# Nanobody design against a Pseudomonadaceae DUF2845 protein

The target was a DUF2845 domain-containing protein from Pseudomonadaceae, possibly a single domain of it. The site spanned several strands and neighbouring loops, out to the C-terminus.

Target sequence: MSPRPLLLLLLLATGTSQAASLRCGSALVSTGSTTHEVRGKCGDPLSVTPLGERQVTDGYGYRQVEFVEEWAYGPWNGMLYFLTFRGGRLDQVDSKRAN

Starting nanobody (VHH): EVQLVESGGGLVQAGGSLRLSCAASGSISSIWVMGWYRQAPGKQRVVVASITDSGSIKYSNSVKGRFTISRDNAKNTVYLQMNSLKPEDTAVYYCWLLDYELNWYWGQGTQVTVSS

Here is the predicted structure of the unmutated complex.
């Protein structure tokens, strides 16, 4: 009787990027939030840096221009937050410790 | 080593004006943000204003329209013009900067007192 190897089922959590979010006091902003919503909840950023334009392809195959910009918030408790907006909607939040 | 030297604080009557200055010196990496915090007696520090090297400006709502922040990049100096001062503006005002390496430095503070 051959020993059957125990199949170790590695449950890989599907590696979809978790939606980014940022807590601003009691408010929360998430991926997809507009620049207007973020400013209303989190206030004015430290900086707004244009990162340029990129071409994207819409659902009909046409090229569209999408503006990309980065907003900075903080320092809050020694943390800085860098929000990337694509086409006026929050796409990514990066955090870095100051000092 | 970076040092921040504030000046321009003092006693002023309500409705008056003061201009704060803060010069950074020492082994300074490129300075990204310069700004001001204040701390009133018995309260936590709160943001007043900030300005980036490219000229992006932020004000707290309590000072918007009355205070003006500006910066001289060649002198590594930030200024705060404070107009229409109110007793609630009484606080210690701290200069700060954040460089592109994300080092964060604070000054010793300058007292601003607004009497009625």
């Amino acid at each position: 009787m051959s020993p059957r190897p125990l199949l170790l089922l590695l449950l890989l959590a599907t590696g979809t990027s978790q939606a980014a979010s940022l807590r601003c006091g009691s408010a929360l902003v998430s991926t997809g939030s507009t620049t207007h919503e973020v400013r209303g909840k989190c206030g004015d950023p430290l900086s707004v840096t244009p990162l340029g334009e990129r071409q994207v392809t819409d659902g009909y195959g046409y090229r569209q221009v999408e503006f990309v910009e980065e907003w900075a918030y903080g320092p809050w408790n020694g943390m800085l937050y860098f929000l990337t907006f694509r086409g006026g909607r929050l796409d990514q939040v990066d955090s870095k410790r100051a000092n | 080593e970076v040092q921040l030297v504030e000046s321009g604080g003092g006693l002023v009557q309500a409705g008056g004006s003061l201009r704060l200055s803060c010069a950074a010196s020492g082994s300074i990496s490129s300075i990204w943000v310069m700004g001001w915090y204040r701390q009133a007696p018995g309260k936590q520090r709160v943001v007043v204003a900030s300005i980036t090297d490219s000229g992006s400006i932020k004000y707290s709502n309590s000072v918007k329209g009355r205070f003006t922040i500006s910066r001289d990049n060649a002198k590594n100096t930030v200024y705060l013009q404070m107009n229409s001062l109110k007793p609630e503006d009484t606080a210690v005002y701290y200069c700060w900067l954040l460089d592109y390496e994300l080092n964060w430095y604070w000054g010793q503070g300058t007292q601003v007192t607004v009497s009625s």

All structures and binding effects here were predicted from computer models, not measured. Numbering runs sequentially along each chain, not by an antibody scheme. Every mutation was made in the binder, and each mutant was compared with the incumbent, the best design up to that point.

## CDR3 and the target's C-terminus

The N103Q mutant was predicted to perform worse than the starting design. CDR3 residue N103 had only grazed the target's terminal N99, and with the longer amide the complex could not be modelled reliably. So faint a contact did not explain the loss.

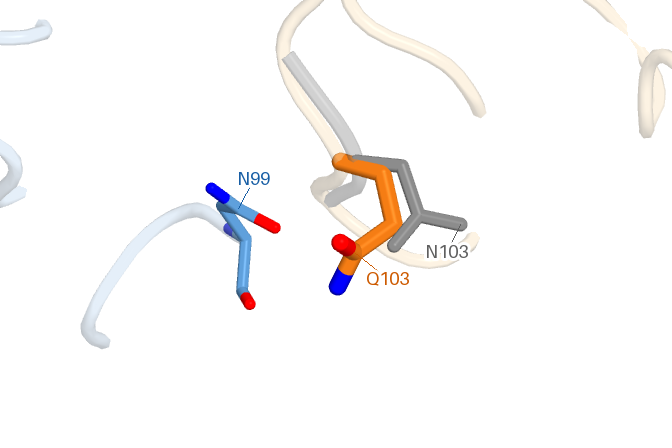
N103Q overlaid on the earlier pose near target N99, with the old side chain gray, the new one orange and target residues blue. In every panel, a dashed line is a polar contact in that particular model; the text goes by what most predictions agree on, which may be fewer bonds.

W104S showed improved predicted binding and became the incumbent. The CDR3 tryptophan had rested against target P75, G78 and A98. Serine gave up that packing but formed a backbone-to-backbone hydrogen bond with target N99, which may have repaid the loss.

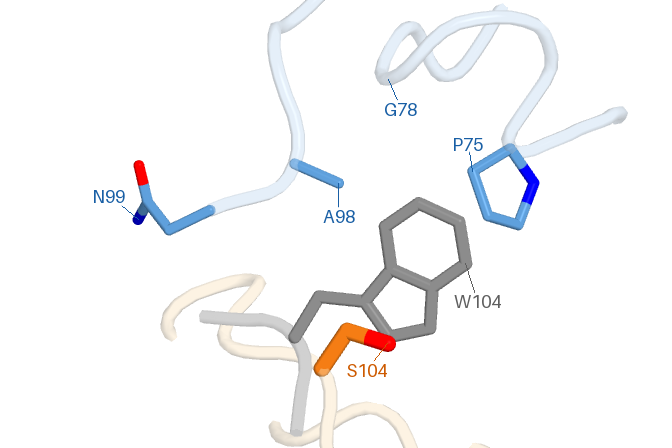
W104S with target P75, G78, A98 and N99.

For Y59F+L102I, the prediction was reduced binding. In CDR2, Y59 had no stable contact, and phenylalanine only brushed target D44. In CDR3, isoleucine kept leucine's packing against target L80 and K96 and its backbone bond to N99, and added A98. The contacts did not explain the decline, and neither mutation could be singled out.

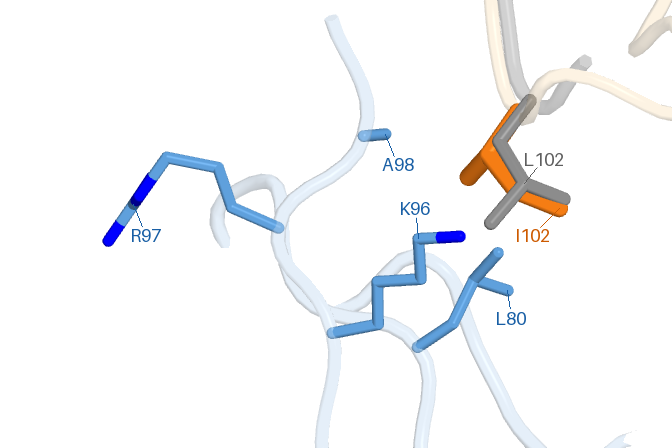
L102I with target L80, K96, R97 and A98, the old binder overlaid on the new pose.

With N103K, predicted binding deteriorated sharply. In the incumbent, N103 hydrogen-bonded to target N99, whereas the lysine mutant had no dependable placement. Both replacements here were longer than asparagine, suggesting that a short polar side chain fitted best.

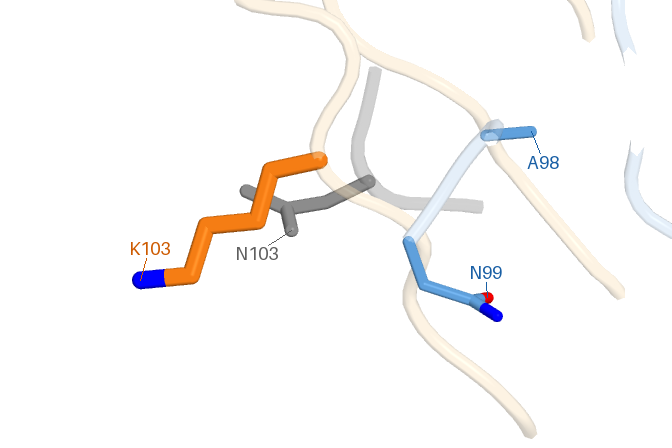
N103K with target A98 and N99.

## The binder loops facing target A72, L80 and F82

W32T was predicted to perform far worse than the incumbent. This CDR1 tryptophan lay against target A72 and F82, and the threonine mutant yielded no trustworthy complex. A small polar side chain probably could not cover that hydrophobic patch.

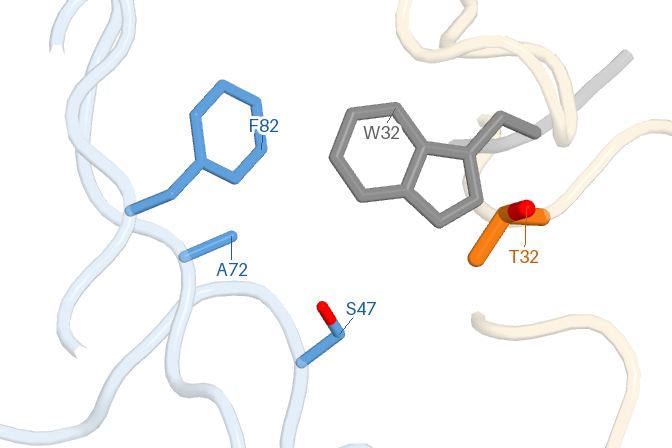
W32T with target S47, A72 and F82.

L102A showed greatly reduced predicted binding, and its position on the target became uncertain. Alanine could still offer backbone hydrogen bonding, so the likelier loss was leucine's nonpolar reach to target L80 and K96.

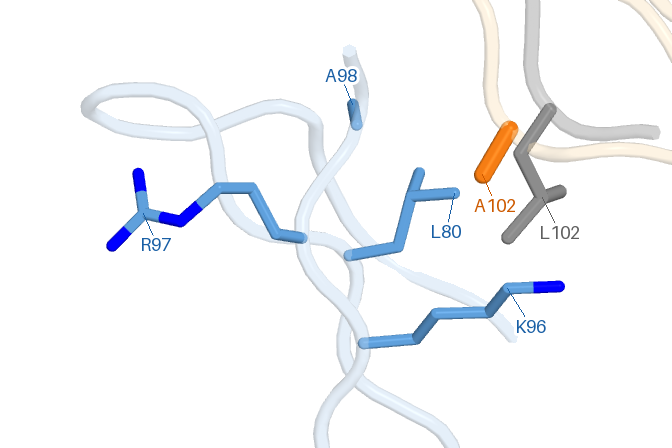
L102A with target L80, K96, R97 and A98.

For S104R, the call was much weaker predicted binding, with no reliable model. S104 had bonded to target N99 through its backbone. Bulk alone was an unlikely cause, since the starting design carried tryptophan here. A positive charge near target K96 and R97 may have been unwelcome.

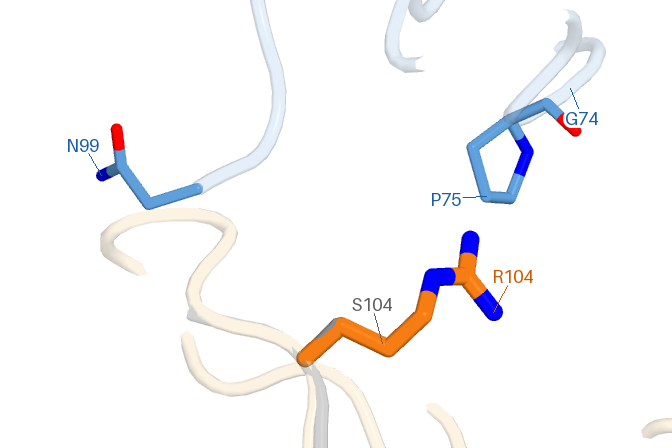
S104R overlaid on the earlier pose, with target G74, P75 and N99.

With W32M+S56W, predicted binding fell steeply and no credible pose emerged. Methionine replaced the ring lying against target A72 and F82, while tryptophan replaced a CDR2 serine touching target S47. Either mutation could have been responsible.

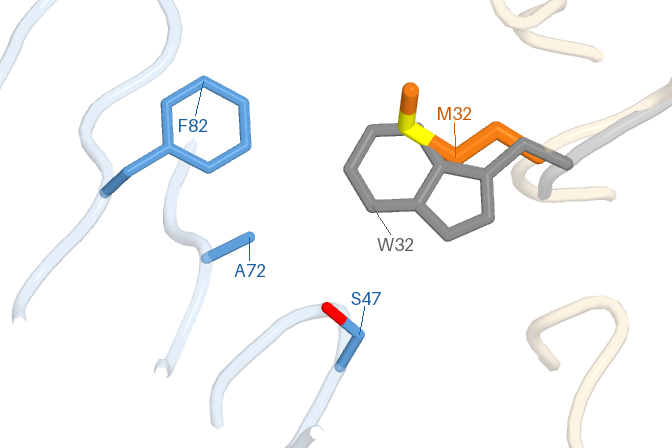
W32M overlaid on the earlier pose, with target S47, A72 and F82.

## CDR2 and target D44 to V48

S56Y was predicted to perform far better than the incumbent and replaced it. Serine had reached only target S47, but tyrosine lay along P45, L46, S47 and V48, and binder W32 also gained contact with S47. The broad ring probably suited this largely nonpolar stretch of loop and strand.

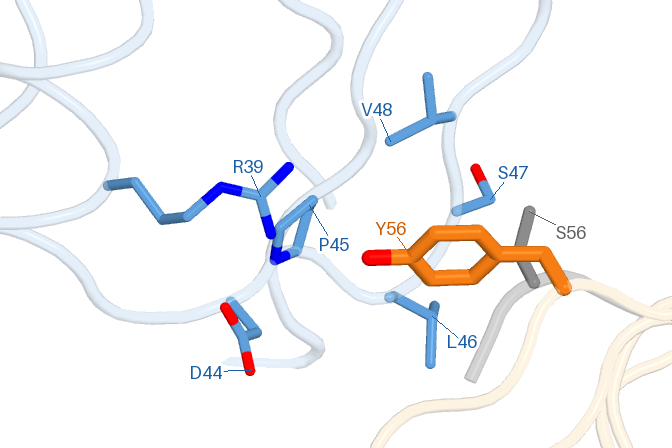
S56Y with target R39, D44, P45, L46, S47 and V48.

Y56A+S104A showed much weaker predicted binding and could not be placed with confidence. It removed the ring covering target P45 to V48, along with the hydroxyl of the serine whose backbone bonded to target N99. Losing the ring was a plausible cause, though the effects were not separated.

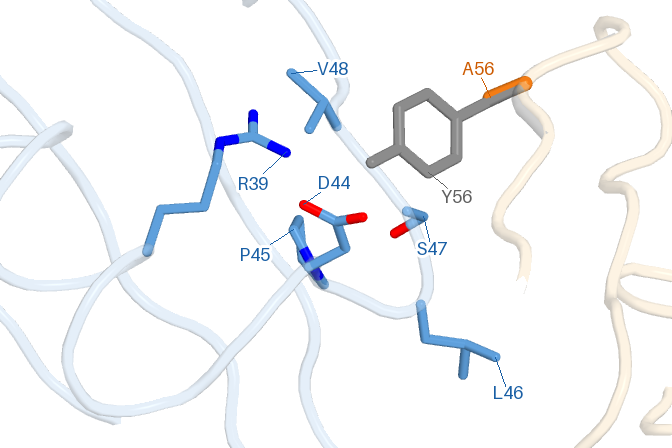
Y56A overlaid on the earlier pose, with target R39, D44, P45, L46, S47 and V48.

For K58Y, the prediction was a large loss of binding. CDR2 residue K58 had leaned against target D44 and hydrogen-bonded to its backbone. Tyrosine removed the positive charge beside that acidic residue, and in this background it gave no reliable complex.

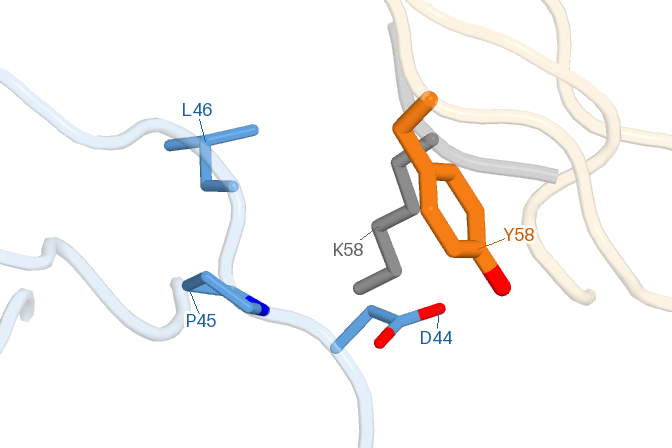
K58Y with target D44, P45 and L46.

## Around target L46 and P75

With W96Y, predicted binding declined. Binder W96, in CDR3, had spanned target L46 and P75, but the smaller tyrosine reached only P75. An added hydrogen bond from binder S104 to the backbone of target N99 apparently did not compensate.

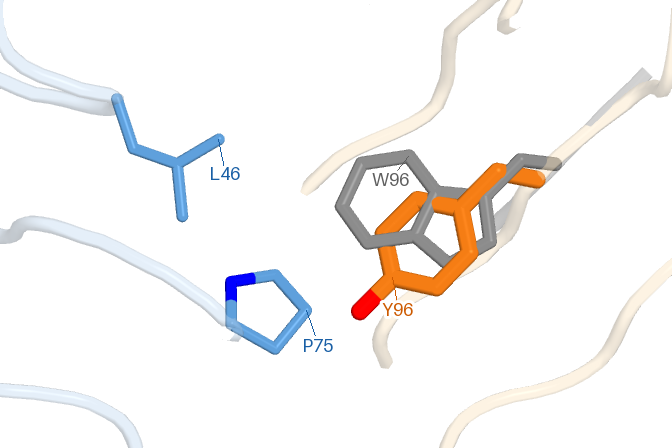
W96Y with target L46 and P75.

V33Q was predicted to perform far worse than the incumbent and had no dependable pose. The CDR1 valine had touched target L46, and a longer, polar side chain was probably a poor match for that leucine.

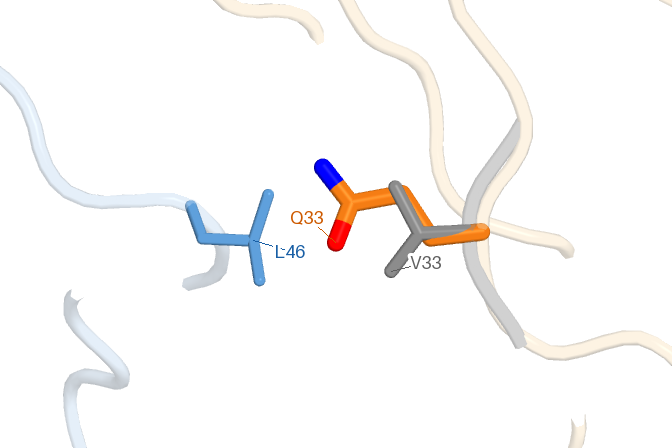
V33Q overlaid on the earlier pose, with target L46.

L98F showed essentially unchanged predicted binding and was not kept. Phenylalanine extended this CDR3 position's contact from target L80 to P75 and A98. Binder W32 gained target L46, and binder E101 gained a backbone hydrogen bond to N99. However, binder K58 and S104 lost their bonds to the backbones of target D44 and N99, so the changes may have cancelled.

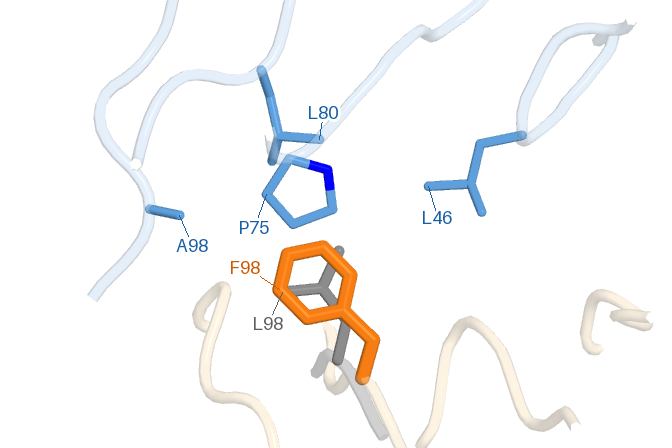
L98F with target L46, P75, L80 and A98.

## The CDR2 and CDR3 sides of the interface

For Y56E, the call was greatly reduced predicted binding. Glutamate touched target S47 and hydrogen-bonded to the backbone of V48, but lost tyrosine's packing against P45, L46 and V48. Binder V33 and T52 also lost contact with target L46 and S47, respectively. The polar bond seemed a poor substitute for aromatic coverage.

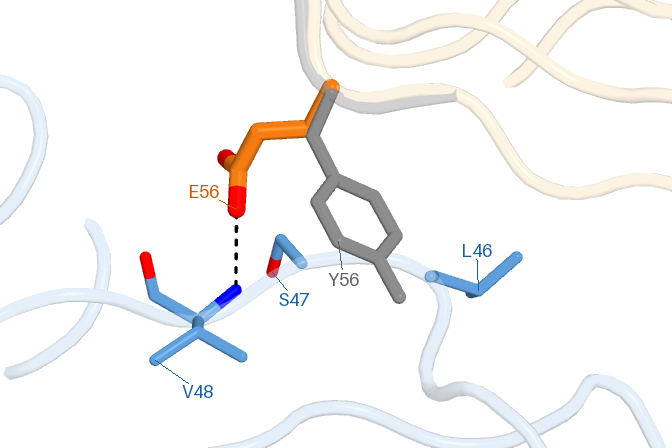
Y56E with target L46, S47 and V48, the old binder overlaid on the new pose.

With T52S+K58Y, predicted binding deteriorated badly and the pose was uncertain. Serine trimmed a methyl group from the CDR2 threonine touching target S47, and tyrosine again replaced the lysine at target D44. K58Y had fared similarly alone, so the effect of T52S remained unknown.

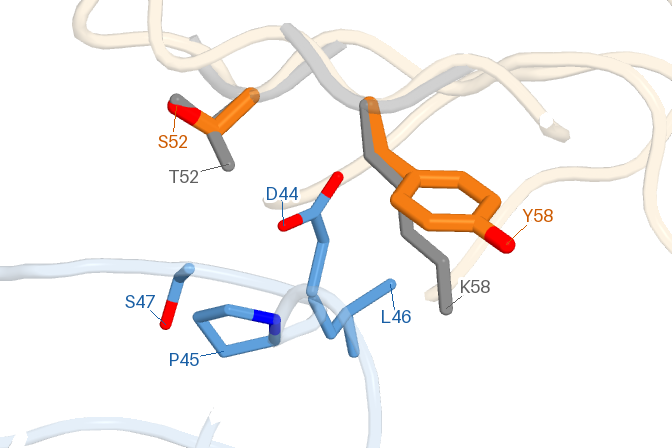
T52S+K58Y overlaid on the earlier pose, with target D44, P45, L46 and S47.

K58Y+S104W was predicted to perform better than the incumbent and replaced it. In a shifted pose, Y58 hydrogen-bonded to target D44 and lay against D44, P45 and V48, where lysine had reached only D44. W104 kept the backbone bond to target N99 and added packing against L46 and P75. Binder framework residue V47 gained target D44, P45 and L46, while binder W32 lost S47 and A72, and binder V33 lost L46.

K58Y had scored poorly alone, and removing W104 had helped earlier, so the two rings probably depended on their context and the new pose. S104W was not tested alone in this background.

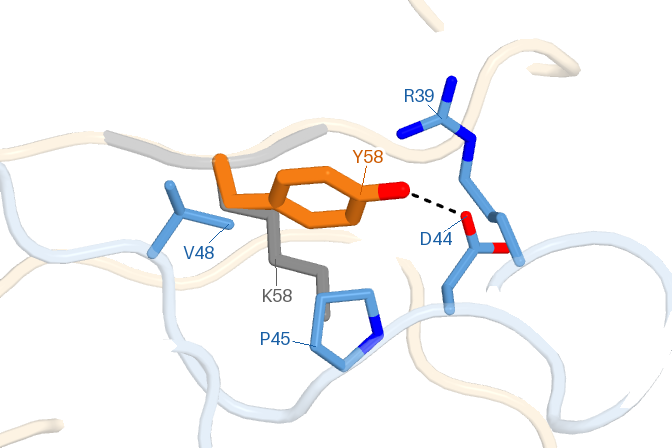
K58Y with target R39, D44, P45 and V48, the old binder overlaid on the new pose.

## The complex

The best design overall differed from the start by S56Y+K58Y, with position 104 back at tryptophan. It was predicted to bind far better than the start, and its interface was modelled with confidence.

Final sequence: EVQLVESGGGLVQAGGSLRLSCAASGSISSIWVMGWYRQAPGKQRVVVASITDSGYIYYSNSVKGRFTISRDNAKNTVYLQMNSLKPEDTAVYYCWLLDYELNWYWGQGTQVTVSS

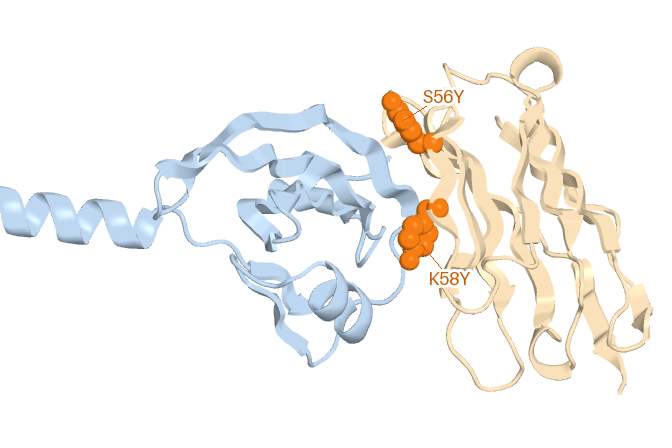
The final complex, with the target pale blue, the binder pale orange and side chains that differ from the start as orange spheres.

## What the target wants

The predictions favored aromatic and other nonpolar coverage of target D44 to P50. Tyrosine at binder position 56 gave the largest gain, and in the final pose it lay against target T49 and P50. Binder Y58 and V47 covered target D44 and P45, while binder V47, W96 and W104 surrounded target L46, whose backbone hydrogen-bonded to binder S50. Tyrosine at 58 was favored only together with W104; otherwise lysine was preferred.

Elsewhere, the models favored binder W32 against target F82 and a compact nonpolar V33. Target L80 called for hydrophobic partners: leucine or phenylalanine at binder 98 and leucine at 102. Binder E101, L102 and W104 held target N99 through backbone hydrogen bonds.

The predictions argued against shrinking binder W32, W96 or L102, placing glutamine at 33 or glutamate at 56, lengthening N103, and putting a positive charge at 103 or 104. Extra contacts did not always improve predicted binding, and a mutation disfavored alone could still be favored in combination.